This post follows a minibinder, 66 residues long, designed against the methylated-DNA–protein-cysteine methyltransferase of Halodesulfurarchaeum formicicum.

Target sequence: MPGAGIYARKVASLDRFVQIGVANRRVISLSVPETPDPSAKADHEILDWIEGYLDGEYTDVTEIDVGLTVPTDQRAVLERVREIPYGEQFPLDRLVAHTPGLDPAEEADLETARTALAENPVPILIPDHRVTDSDGNAPPAIRRTLRRIEGLD

Starting binder: GEEEEEEEEIEEENLKKLIKIVILRALRLGVSIDELEEYMEFFKDEDPNSEKEFKEFLEEEKRKRR

Structure prediction before any mutation:
């Protein structure tokens, strides 16, 4: 049974590796490097799920549990991002308006949201590519691919 | 045997790298050391070594920041 650790698989459609950190069956980190960590393990069912998502088979990222190791206000933002449906998108101010404890009229709260997206520890599974007005935390080419898959452009 | 011992070393190194990523990222983002102790919950239901390694790395980081 796969335990806690780092797993990676080359994903042909991205021409990159998807590398995940997993603990207690939760993804706590995700990156899309050109070269994986040398100690990464290859087999994990979550990597199978991610490939299915990239192929359009799966659309609901909430099927995969994540663990967010970020400040509490940033966590609130990222949890709200996970609620944006596949193929839909929110501008940054709307994201903040729907995040408990934050106010889109407050510039500091908009900045909190920008930081949360820029430092997103689990891109793809926390779909920052569904937020407009922000670059998220995946390489630009990967973000473009994710948006194209979902018809967001 | 020798093959089994090599696999254990690789798994320990892999786990330690994950713990380092989690703790150092959280600290860089401003999560307090006290809040980091809550993240131990992600490692408690694995093997006993996971929680131990998390605690040891966190204590090391605490010492550096005094």
């Amino acid at each position: 049974m796969p335990g806690a650790g780092i797993y990676a698989r080359k994903v042909a459609s991205l021409d990159r590796f998807v590398q995940i950190g997993v603990a207690n069956r939760r993804v706590i980190s995700l990156s899309v490097p050109e070269t994986p960590d040398p100690s990464a393990k290859a087999d994990h069912e979550i990597l199978d799920w991610i490939e299915g998502y990239l192929d359009g088979e799966y659309t609901d990222v909430t099927e995969i549990d994540v663990g967010l190791t970020v400040p509490t206000d940033q966590r609130a933002v990222l949890e709200r991002v996970r609620e944006i449906p596949y193929g839909e998108q929110f501008p940054l101010d709307r994201l903040v308006a729907h995040t408990p404890g934050l106010d889109p009229a407050e510039e500091a709260d908009l900045e909190t949201a920008r930081t949360a997206l820029a430092e997103n520890p689990v891109p793809i599974l926390i779909p920052d590519h569904r937020v407009t007005d922000s670059d998220g935390n995946a390489p630009p080419a990967i973000r473009r691919t994710l948006r194209r898959i979902e018809g967001l452009d | 045997g020798e093959e089994e011992e090599e696999e254990e070393e690789i798994e320990e190194e892999n786990l330690k790298k994950l713990i380092k990523i989690v703790i150092l990222r959280a600290l860089r983002l401003g999560v307090s050391i006290d809040e980091l102790e809550e993240y131990m919950e992600f490692f408690k239901d694995e093997d006993p070594n996971s929680e131990k390694e998390f605690k040891e790395f966190l204590e090391e980081e605490k010492r550096k920041r005094r």

The structures and effects described here all come from a structure prediction model's view of the interface; no experiment has confirmed any of them.

Q: The starting design is the first incumbent. What does Ala26Asn/Val31Ala/Glu41Arg/Arg66Gln do to it, with changes in helix 1, the following loop, helix 2 and the C-terminal tail?

A: The mutant comes out ahead in the prediction, by a plain margin, and all four substitutions carry forward. Ala26 makes only slight contact with the target's Thr69, whereas Asn26 hydrogen-bonds to that residue's backbone. Val31 gives up its packing on target Val70 and Pro71, leaving Ala31 just grazing Pro71. Arg41 loses a faint contact with Asn24, and position 66 touches nothing either way. Asn26's new polar contact may help, but the four effects can't be separated.

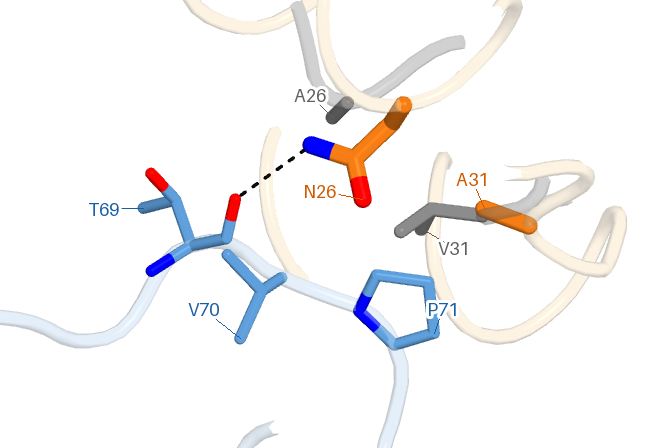
Ala26Asn and Val31Ala, with old side chains in gray, new ones in orange and target residues Thr69, Val70 and Pro71 in blue. Here and below, any dashes link polar atoms that lie close in one sampled model; the discussion ignores those that don't recur across predictions.

Q: Helix 2 of the binder carries two neighboring aromatics. What follows from Tyr39Met/Phe43Tyr?

A: Predicted affinity decreases sharply, and the incumbent stays. Tyr39 packs on the target's Thr69 and Val70 and hydrogen-bonds to Val70's backbone and to Arg75. Met39 keeps the packing but loses both hydrogen bonds, as expected of a side chain without a hydroxyl. Tyr43 still packs on Ile28 and adds Ala23, so the visible loss is at position 39, though the pair was tested together.

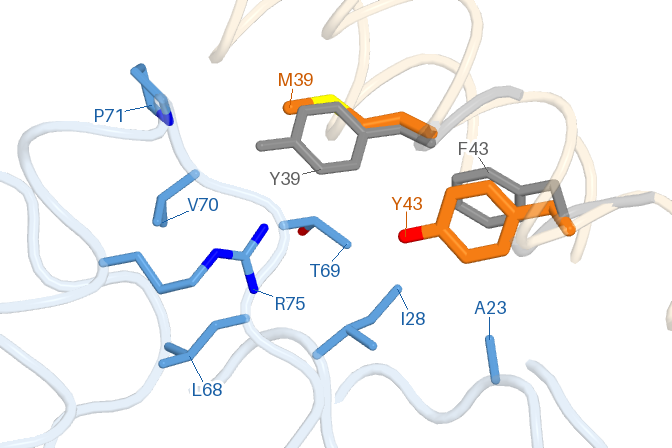
Tyr39Met and Phe43Tyr, drawn with target residues including Ala23, Ile28, Thr69, Val70 and Arg75.

Q: How does the incumbent respond to Leu18Ile/Pro48Glu, one change in helix 1 and one at helix 3?

A: It is computed to be unfavorable, by a plain margin, so neither substitution is kept. Ile18 packs on the same target residues as Leu18: Gly5, Ile6, Gly21 and Ile28. Position 48 has no steady contact before or after. Elsewhere, binder Phe42 loses its backbone hydrogen bond to Asn24 and Phe43 its packing on Ile28, but the contacts don't show why either substitution would cause this.

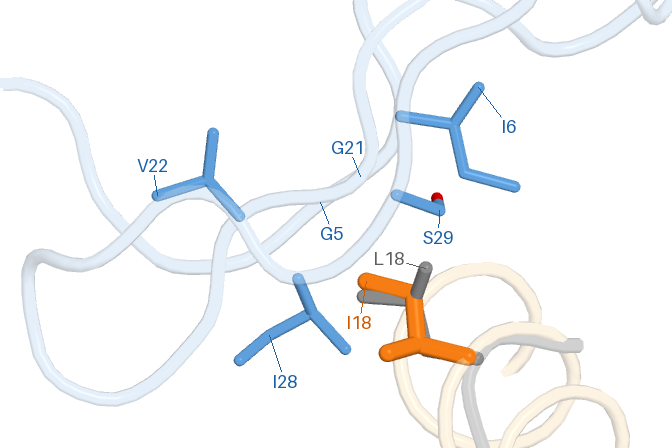
Leu18Ile beside target residues Gly5, Ile6, Gly21 and Ile28.

Q: What if four contact positions change at once, as Lys17Ser/Leu29Phe/Glu35Met/Tyr39Leu?

A: The calculation strongly disfavors this mutant. Lys17 forms a salt bridge with the target's Asp37 and a hydrogen bond to Ser39; Ser17 hardly reaches either. Glu35 hydrogen-bonds to Thr72 and its backbone, while Met35 only packs on Val70 and Pro71. Leu39 keeps Thr69 but loses Tyr39's hydrogen bonds, and Phe29 keeps Glu119 but not Pro71 or Gln74. Lost charge and polarity probably contribute, in shares that can't be assigned. The incumbent remains.

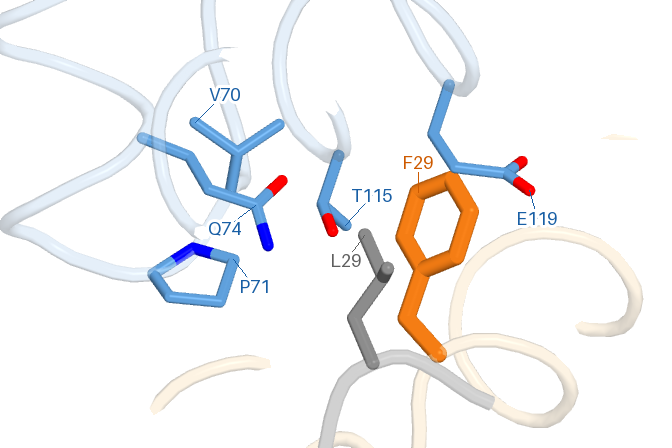
Leu29Phe with target residues Val70, Pro71, Gln74, Thr115 and Glu119.

Q: Does Asn14Thr/Leu29Ile/Asp45Asn/Glu46Leu, spread over helices 1 and 2, improve matters?

A: No, this mutant falls far behind the incumbent in the prediction. Thr14 still packs on the target's Gly5 and Ile6 but loses Asn14's hydrogen bonds to Ser39. Ile29 keeps Pro71 and Glu119 and drops Gln74. Asp45 had only a marginal contact. Glu46's side chain bonds to the backbone of Asn24; Leu46, which can't hydrogen-bond through its side chain, packs on Ala23 and Asn24 instead. That lost polarity is a likely factor, not an isolated one.

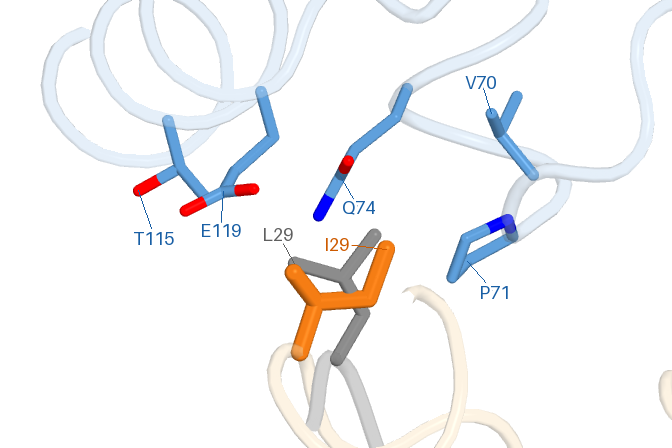
Leu29Ile with target residues Val70, Pro71, Gln74, Thr115 and Glu119.

Q: How does Val22Ile/Phe42Asn fare, with one substitution on each of the two main helices?

A: Predicted affinity drops by a large amount, and the incumbent holds. Ile22 keeps Val22's packing on the target's Thr69 and adds Ile28. Phe42, by contrast, packs on Ala23, Asn24 and Ile28 and makes a backbone hydrogen bond to Asn24; Asn42 has only marginal contacts and no such bond. A small polar side chain is probably a poor replacement for a large aromatic one here.

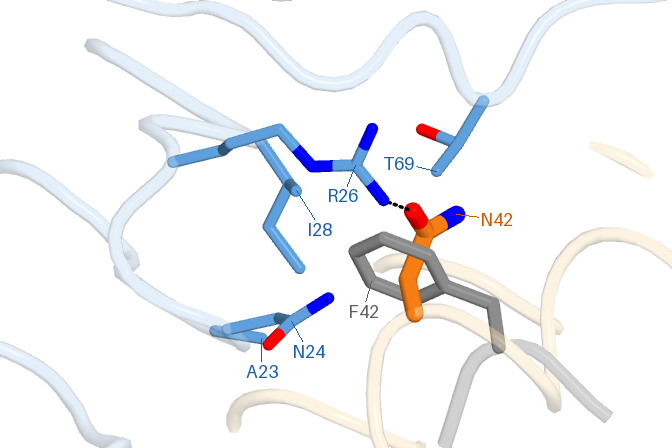
Phe42Asn near target residues Ala23, Asn24, Ile28 and Thr69.

Q: Asn26 arrived with the first mutant. What happens when Asn26Ala reverses it, alongside Leu29Met?

A: The pair is disfavored, plainly rather than drastically, and the incumbent keeps both residues. Ala26 can't make Asn26's side-chain hydrogen bond to the backbone of the target's Thr69. Met29 retains Leu29's contacts with Pro71, Gln74 and Glu119 and even gains Val70. The contacts therefore point toward position 26, without proving it.

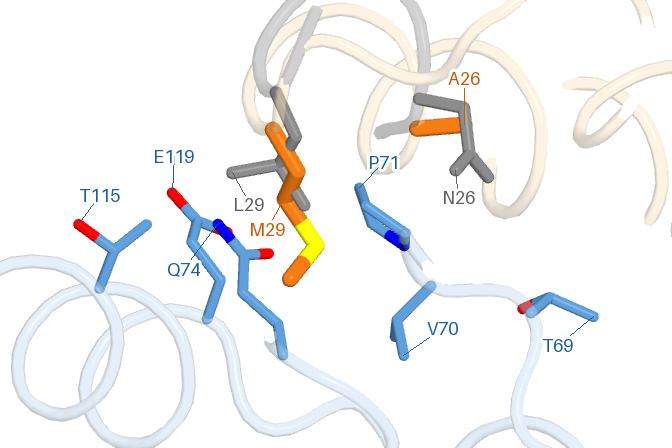
Leu29Met and Asn26Ala with target residues including Thr69, Val70, Pro71, Gln74 and Glu119.

Q: What is the effect of Glu13Tyr/Leu18Lys/Ala31Val/Glu38Lys, which adds two lysines and restores the original Val31?

A: The calculation disfavors it heavily, and the model doesn't place the mutant reliably enough for its contacts to be read. In the incumbent, Leu18 packs on the target's Gly5, Ile6, Gly21 and Ile28, and Glu38 pairs with Arg75. Lys38 would put like charges together, a plausible problem among four simultaneous changes. None is adopted.

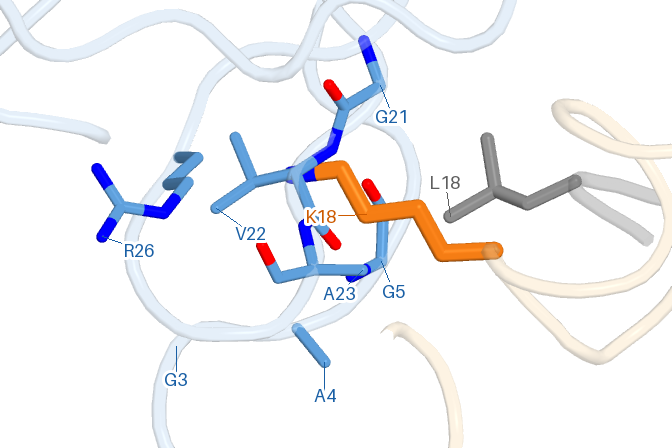
Leu18Lys laid onto the earlier design's pose, near target residues including Gly5, Gly21 and Val22.

Q: Can the binder accommodate Ile10Leu/Phe42Glu/Phe43Pro/Asp47Ile?

A: It comes out far behind in the prediction, so the incumbent is unchanged. Glu42 and Pro43 have no steady target contact, whereas Phe42 packs on Ala23, Asn24 and Ile28 and Phe43 on Ile28. Ile47 now packs on Ala23 and Ile28, and Leu10 on Ser39. Those gains evidently don't compensate; losing two aromatics from a nonpolar patch is the likelier reason.

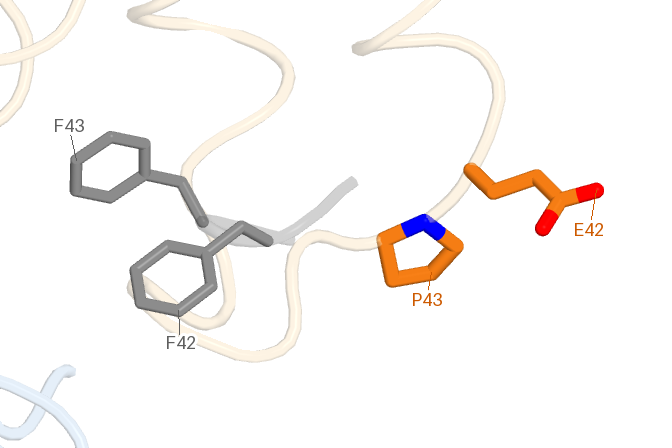
Phe42Glu and Phe43Pro, with the old binder laid onto the new pose and no target residue close enough to be drawn.

Q: What does Arg25Leu/Asn26Gln/Glu35Arg/Asp47Lys do?

A: It is computed to be very unfavorable, again without a dependable pose, so only the incumbent's contacts are informative. There, Arg25 hydrogen-bonds to the target's Thr69 and packs on Pro121, Asn26 bonds to Thr69's backbone, and Glu35 bonds to Thr72 and packs on Pro71. Asp47 touches nothing steadily. Replacing Glu35 with the opposite charge may hurt, but nothing here isolates it. The incumbent stands.

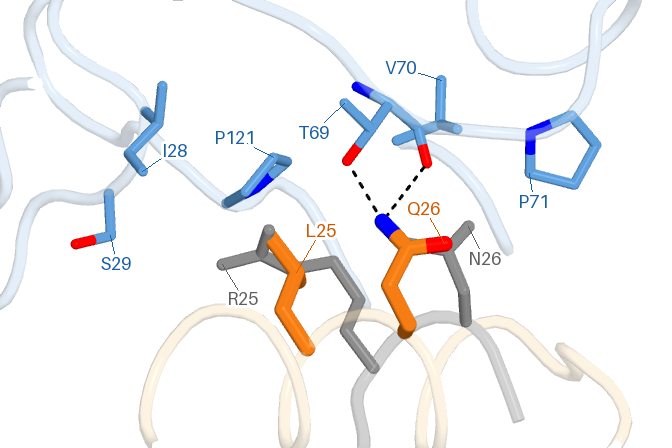
Arg25Leu and Asn26Gln with target residues including Thr69, Val70, Pro71 and Pro121.

Q: How does a charged residue at position 29 perform, in Glu13Asp/Leu29Arg?

A: Predicted affinity decreases greatly, and neither substitution is kept. Arg29 still packs on the target's Pro71 and Glu119 but loses Gln74. Asp13 gains only a faint contact with Ser39. Nearby, binder Arg28 loses its salt bridge with Glu119. A charged side chain is probably less suited than leucine to packing on Pro71.

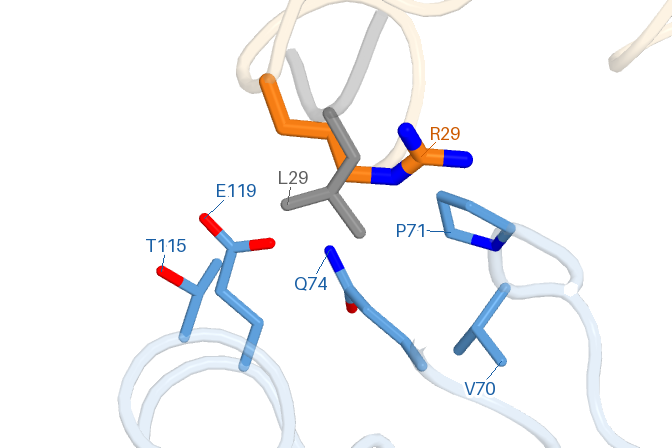
Leu29Arg with target residues Val70, Pro71, Gln74, Thr115 and Glu119.

Q: What if two charged contacts become greasy, through Arg28Ile/Glu35Leu?

A: This mutant is strongly disfavored by the calculation. Ile28 makes no steady contact where Arg28 had a salt bridge with the target's Glu119. Leu35 only skims Val70 and Pro71, losing Glu35's hydrogen bonds to Thr72. Neither aliphatic side chain can replace that polar bonding, the probable reason for the drop. The incumbent carries on.

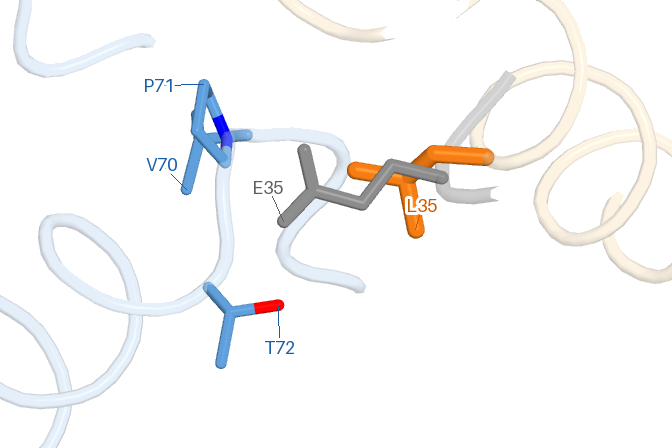
Glu35Leu with target residues Val70, Pro71 and Thr72.

Q: And Glu13Leu/Leu29Arg/Glu38Lys/Phe43Leu?

A: It lands far behind the incumbent, which is retained. Arg29 packs on the target's Pro71 alone. Lys38 has no steady contact, whereas Glu38 forms a salt bridge with Arg75, a loss that follows from reversing the charge. Leu43 makes slight contact with Ala23 and Ile28 in place of Phe43's firm packing on Ile28, and Leu13 just reaches Ser39. The blame can't be divided.

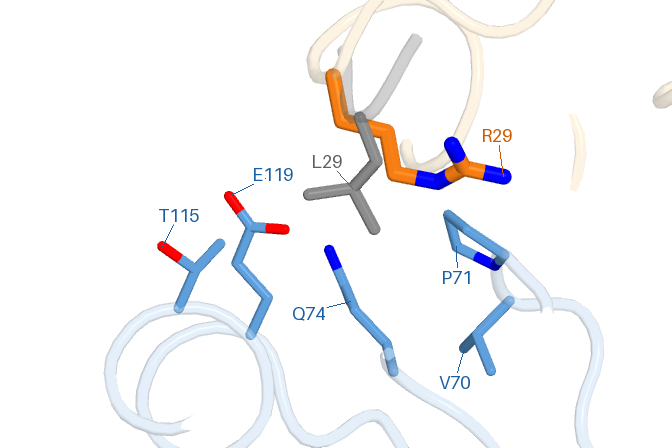
Leu29Arg with target residues Val70, Pro71, Gln74, Thr115 and Glu119.

Q: Where does Arg25Ala/Leu29Phe/Tyr39Thr/Glu46Asp leave the design?

A: Much worse off, according to the prediction, so the incumbent survives. Phe29 broadens its packing to Val70, Pro71, Gln74, Thr115 and Glu119. Asp46 keeps its side-chain bond to Asn24's backbone. But Ala25 loses Arg25's contacts with Thr69 and Pro121, and Thr39 keeps only packing on Thr69. Shortening these two side chains probably outweighs the gains at 29.

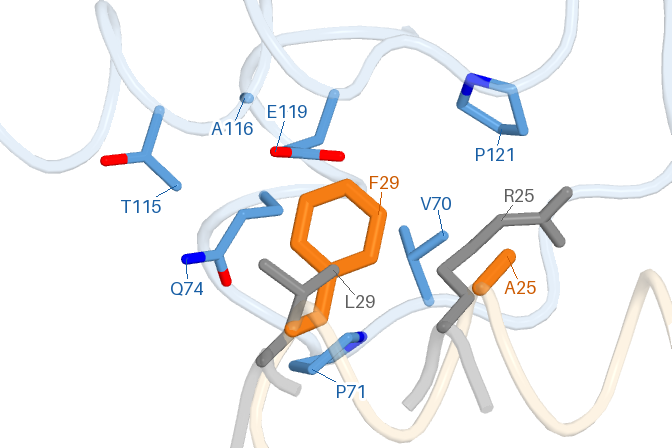
Leu29Phe and Arg25Ala with target residues including Val70, Pro71, Gln74, Glu119 and Pro121.

Q: What about Gly1Ser/Glu11Lys, at the N-terminus and early in helix 1?

A: This mutant is favored by the calculation, by a plain margin, and becomes the incumbent with both substitutions. The contacts don't explain it: Glu11 forms a salt bridge with the target's Lys41, while Lys11 has only a slight contact with Ala4. Position 1 touches nothing before or after. Which substitution helps remains unknown.

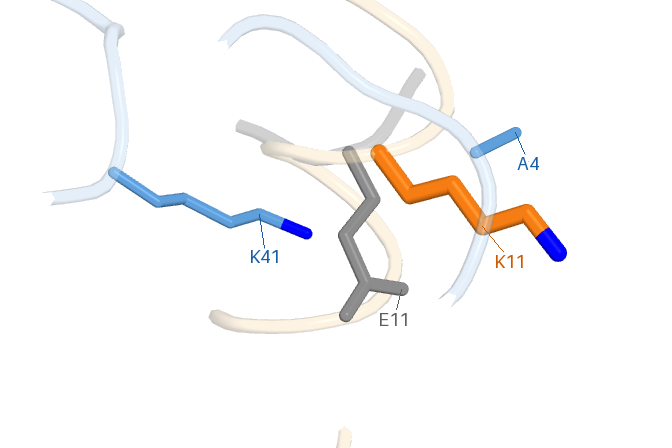
Glu11Lys with target residues Ala4 and Lys41.

Q: Against this new incumbent, how does Lys16Gln/Tyr39Asn do?

A: It is predicted to be far weaker, and the incumbent stays. Position 16 has no steady contact with either residue. Asn39 still packs on the target's Thr69 but loses Tyr39's packing on Val70 and hydrogen bond to its backbone. The smaller, non-aromatic side chain is the likely culprit.

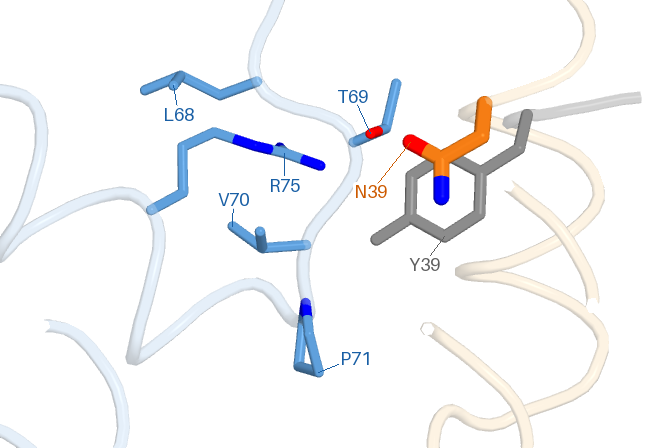
Tyr39Asn with target residues Leu68, Thr69, Val70, Pro71 and Arg75.

Q: Do milder replacements work, as in Lys17Gln/Glu35Gln/Phe43Val/Asp45Asn?

A: The calculation disfavors them by a wide margin, with no trustworthy pose to inspect. In the incumbent, Lys17 pairs with the target's Asp37, Glu35 bonds to Thr72, and Phe43 packs on Ile28. Gln17 is uncharged and so can't keep the salt bridge, one plausible loss among several. All four are dropped.

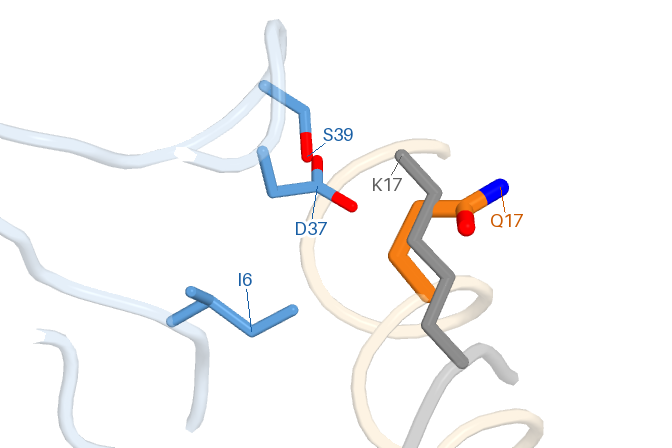
Lys17Gln with target residues Ile6, Asp37 and Ser39.

Q: What does Leu15Phe/Lys17Leu/Ala31Asn/Glu35Asp change?

A: Predicted affinity falls steeply, leaving the incumbent in place. Phe15 gains packing on the target's Met1 and Ala4, and Asn31 packs on Pro71. Leu17, however, keeps only Ile6, losing the salt bridge with Asp37 and the bond to Ser39. Asp35 makes no steady contact; although it keeps the negative charge, its shorter side chain may not reach Thr72.

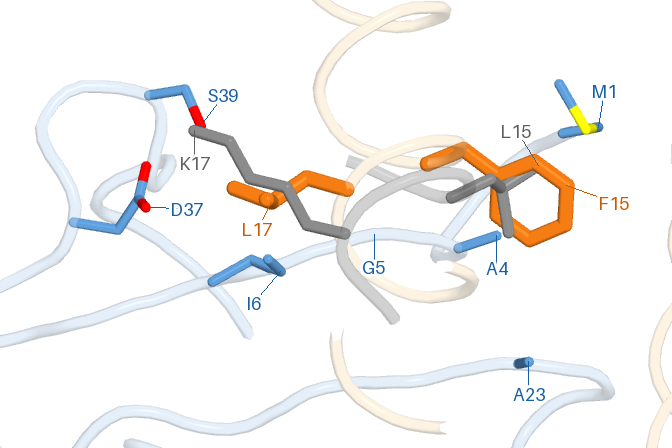
Lys17Leu and Leu15Phe with target residues including Met1, Ala4, Ile6, Asp37 and Ser39.

Q: Does Tyr39Asn behave differently when paired with Ile33Leu?

A: It still comes out behind, though by a plain rather than a large margin. Here Asn39 packs on the target's Thr69 and Val70, bonds to Val70's backbone and adds a hydrogen bond to Arg75. Position 33 has no steady contact. With those bonds present, loss of the aromatic ring is a possible reason, but the contacts don't settle it. The incumbent is unchanged.

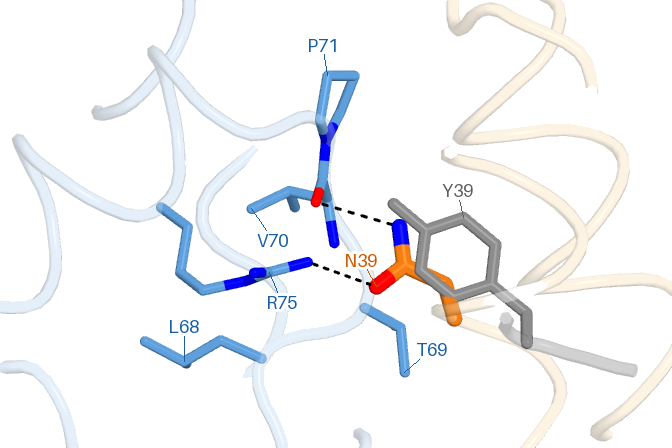
Tyr39Asn with target residues Leu68, Thr69, Val70, Pro71 and Arg75.

The overall best is therefore the Gly1Ser/Glu11Lys mutant, which also carries Ala26Asn/Val31Ala/Glu41Arg/Arg66Gln. It is predicted to be far better than the starting design.

Final binder: SEEEEEEEEIKEENLKKLIKIVILRNLRLGASIDELEEYMRFFKDEDPNSEKEFKEFLEEEKRKRQ

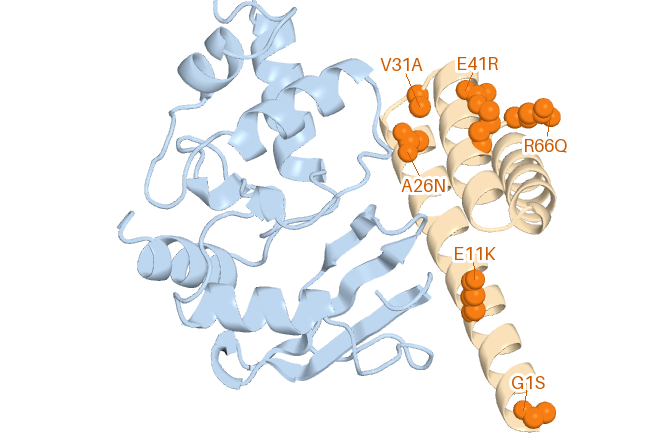
The whole final complex, with the target in pale blue, the binder in pale orange and side chains that differ from the start as orange spheres.

What does this target want from a binder? The predictions favor a nonpolar core: Leu18 against Ile6, Gly21 and Ile28, Leu29 against Pro71, and Phe42 and Phe43 around Ala23 and Ile28. Every replacement tried at these positions falls behind, including conservative ones, though always alongside other changes. Position 39 favors tyrosine, which combines packing on Thr69 and Val70 with a hydrogen bond; Met, Leu, Thr and Asn all do worse.

Around that core, the predictions favor matched charge and polarity: Lys17 facing Asp37, Arg28 facing Glu119, Glu38 facing Arg75, and Glu35 bonding to Thr72. Asn14, Arg25, Asn26 and Glu46 add further polar contacts. Avoid removing or reversing these charges, shortening Glu35 to Asp, or putting polar residues at 42. Extra contacts alone are a poor guide: Phe29 gains several in a losing mutant, while Lys11 loses a salt bridge in a winning one.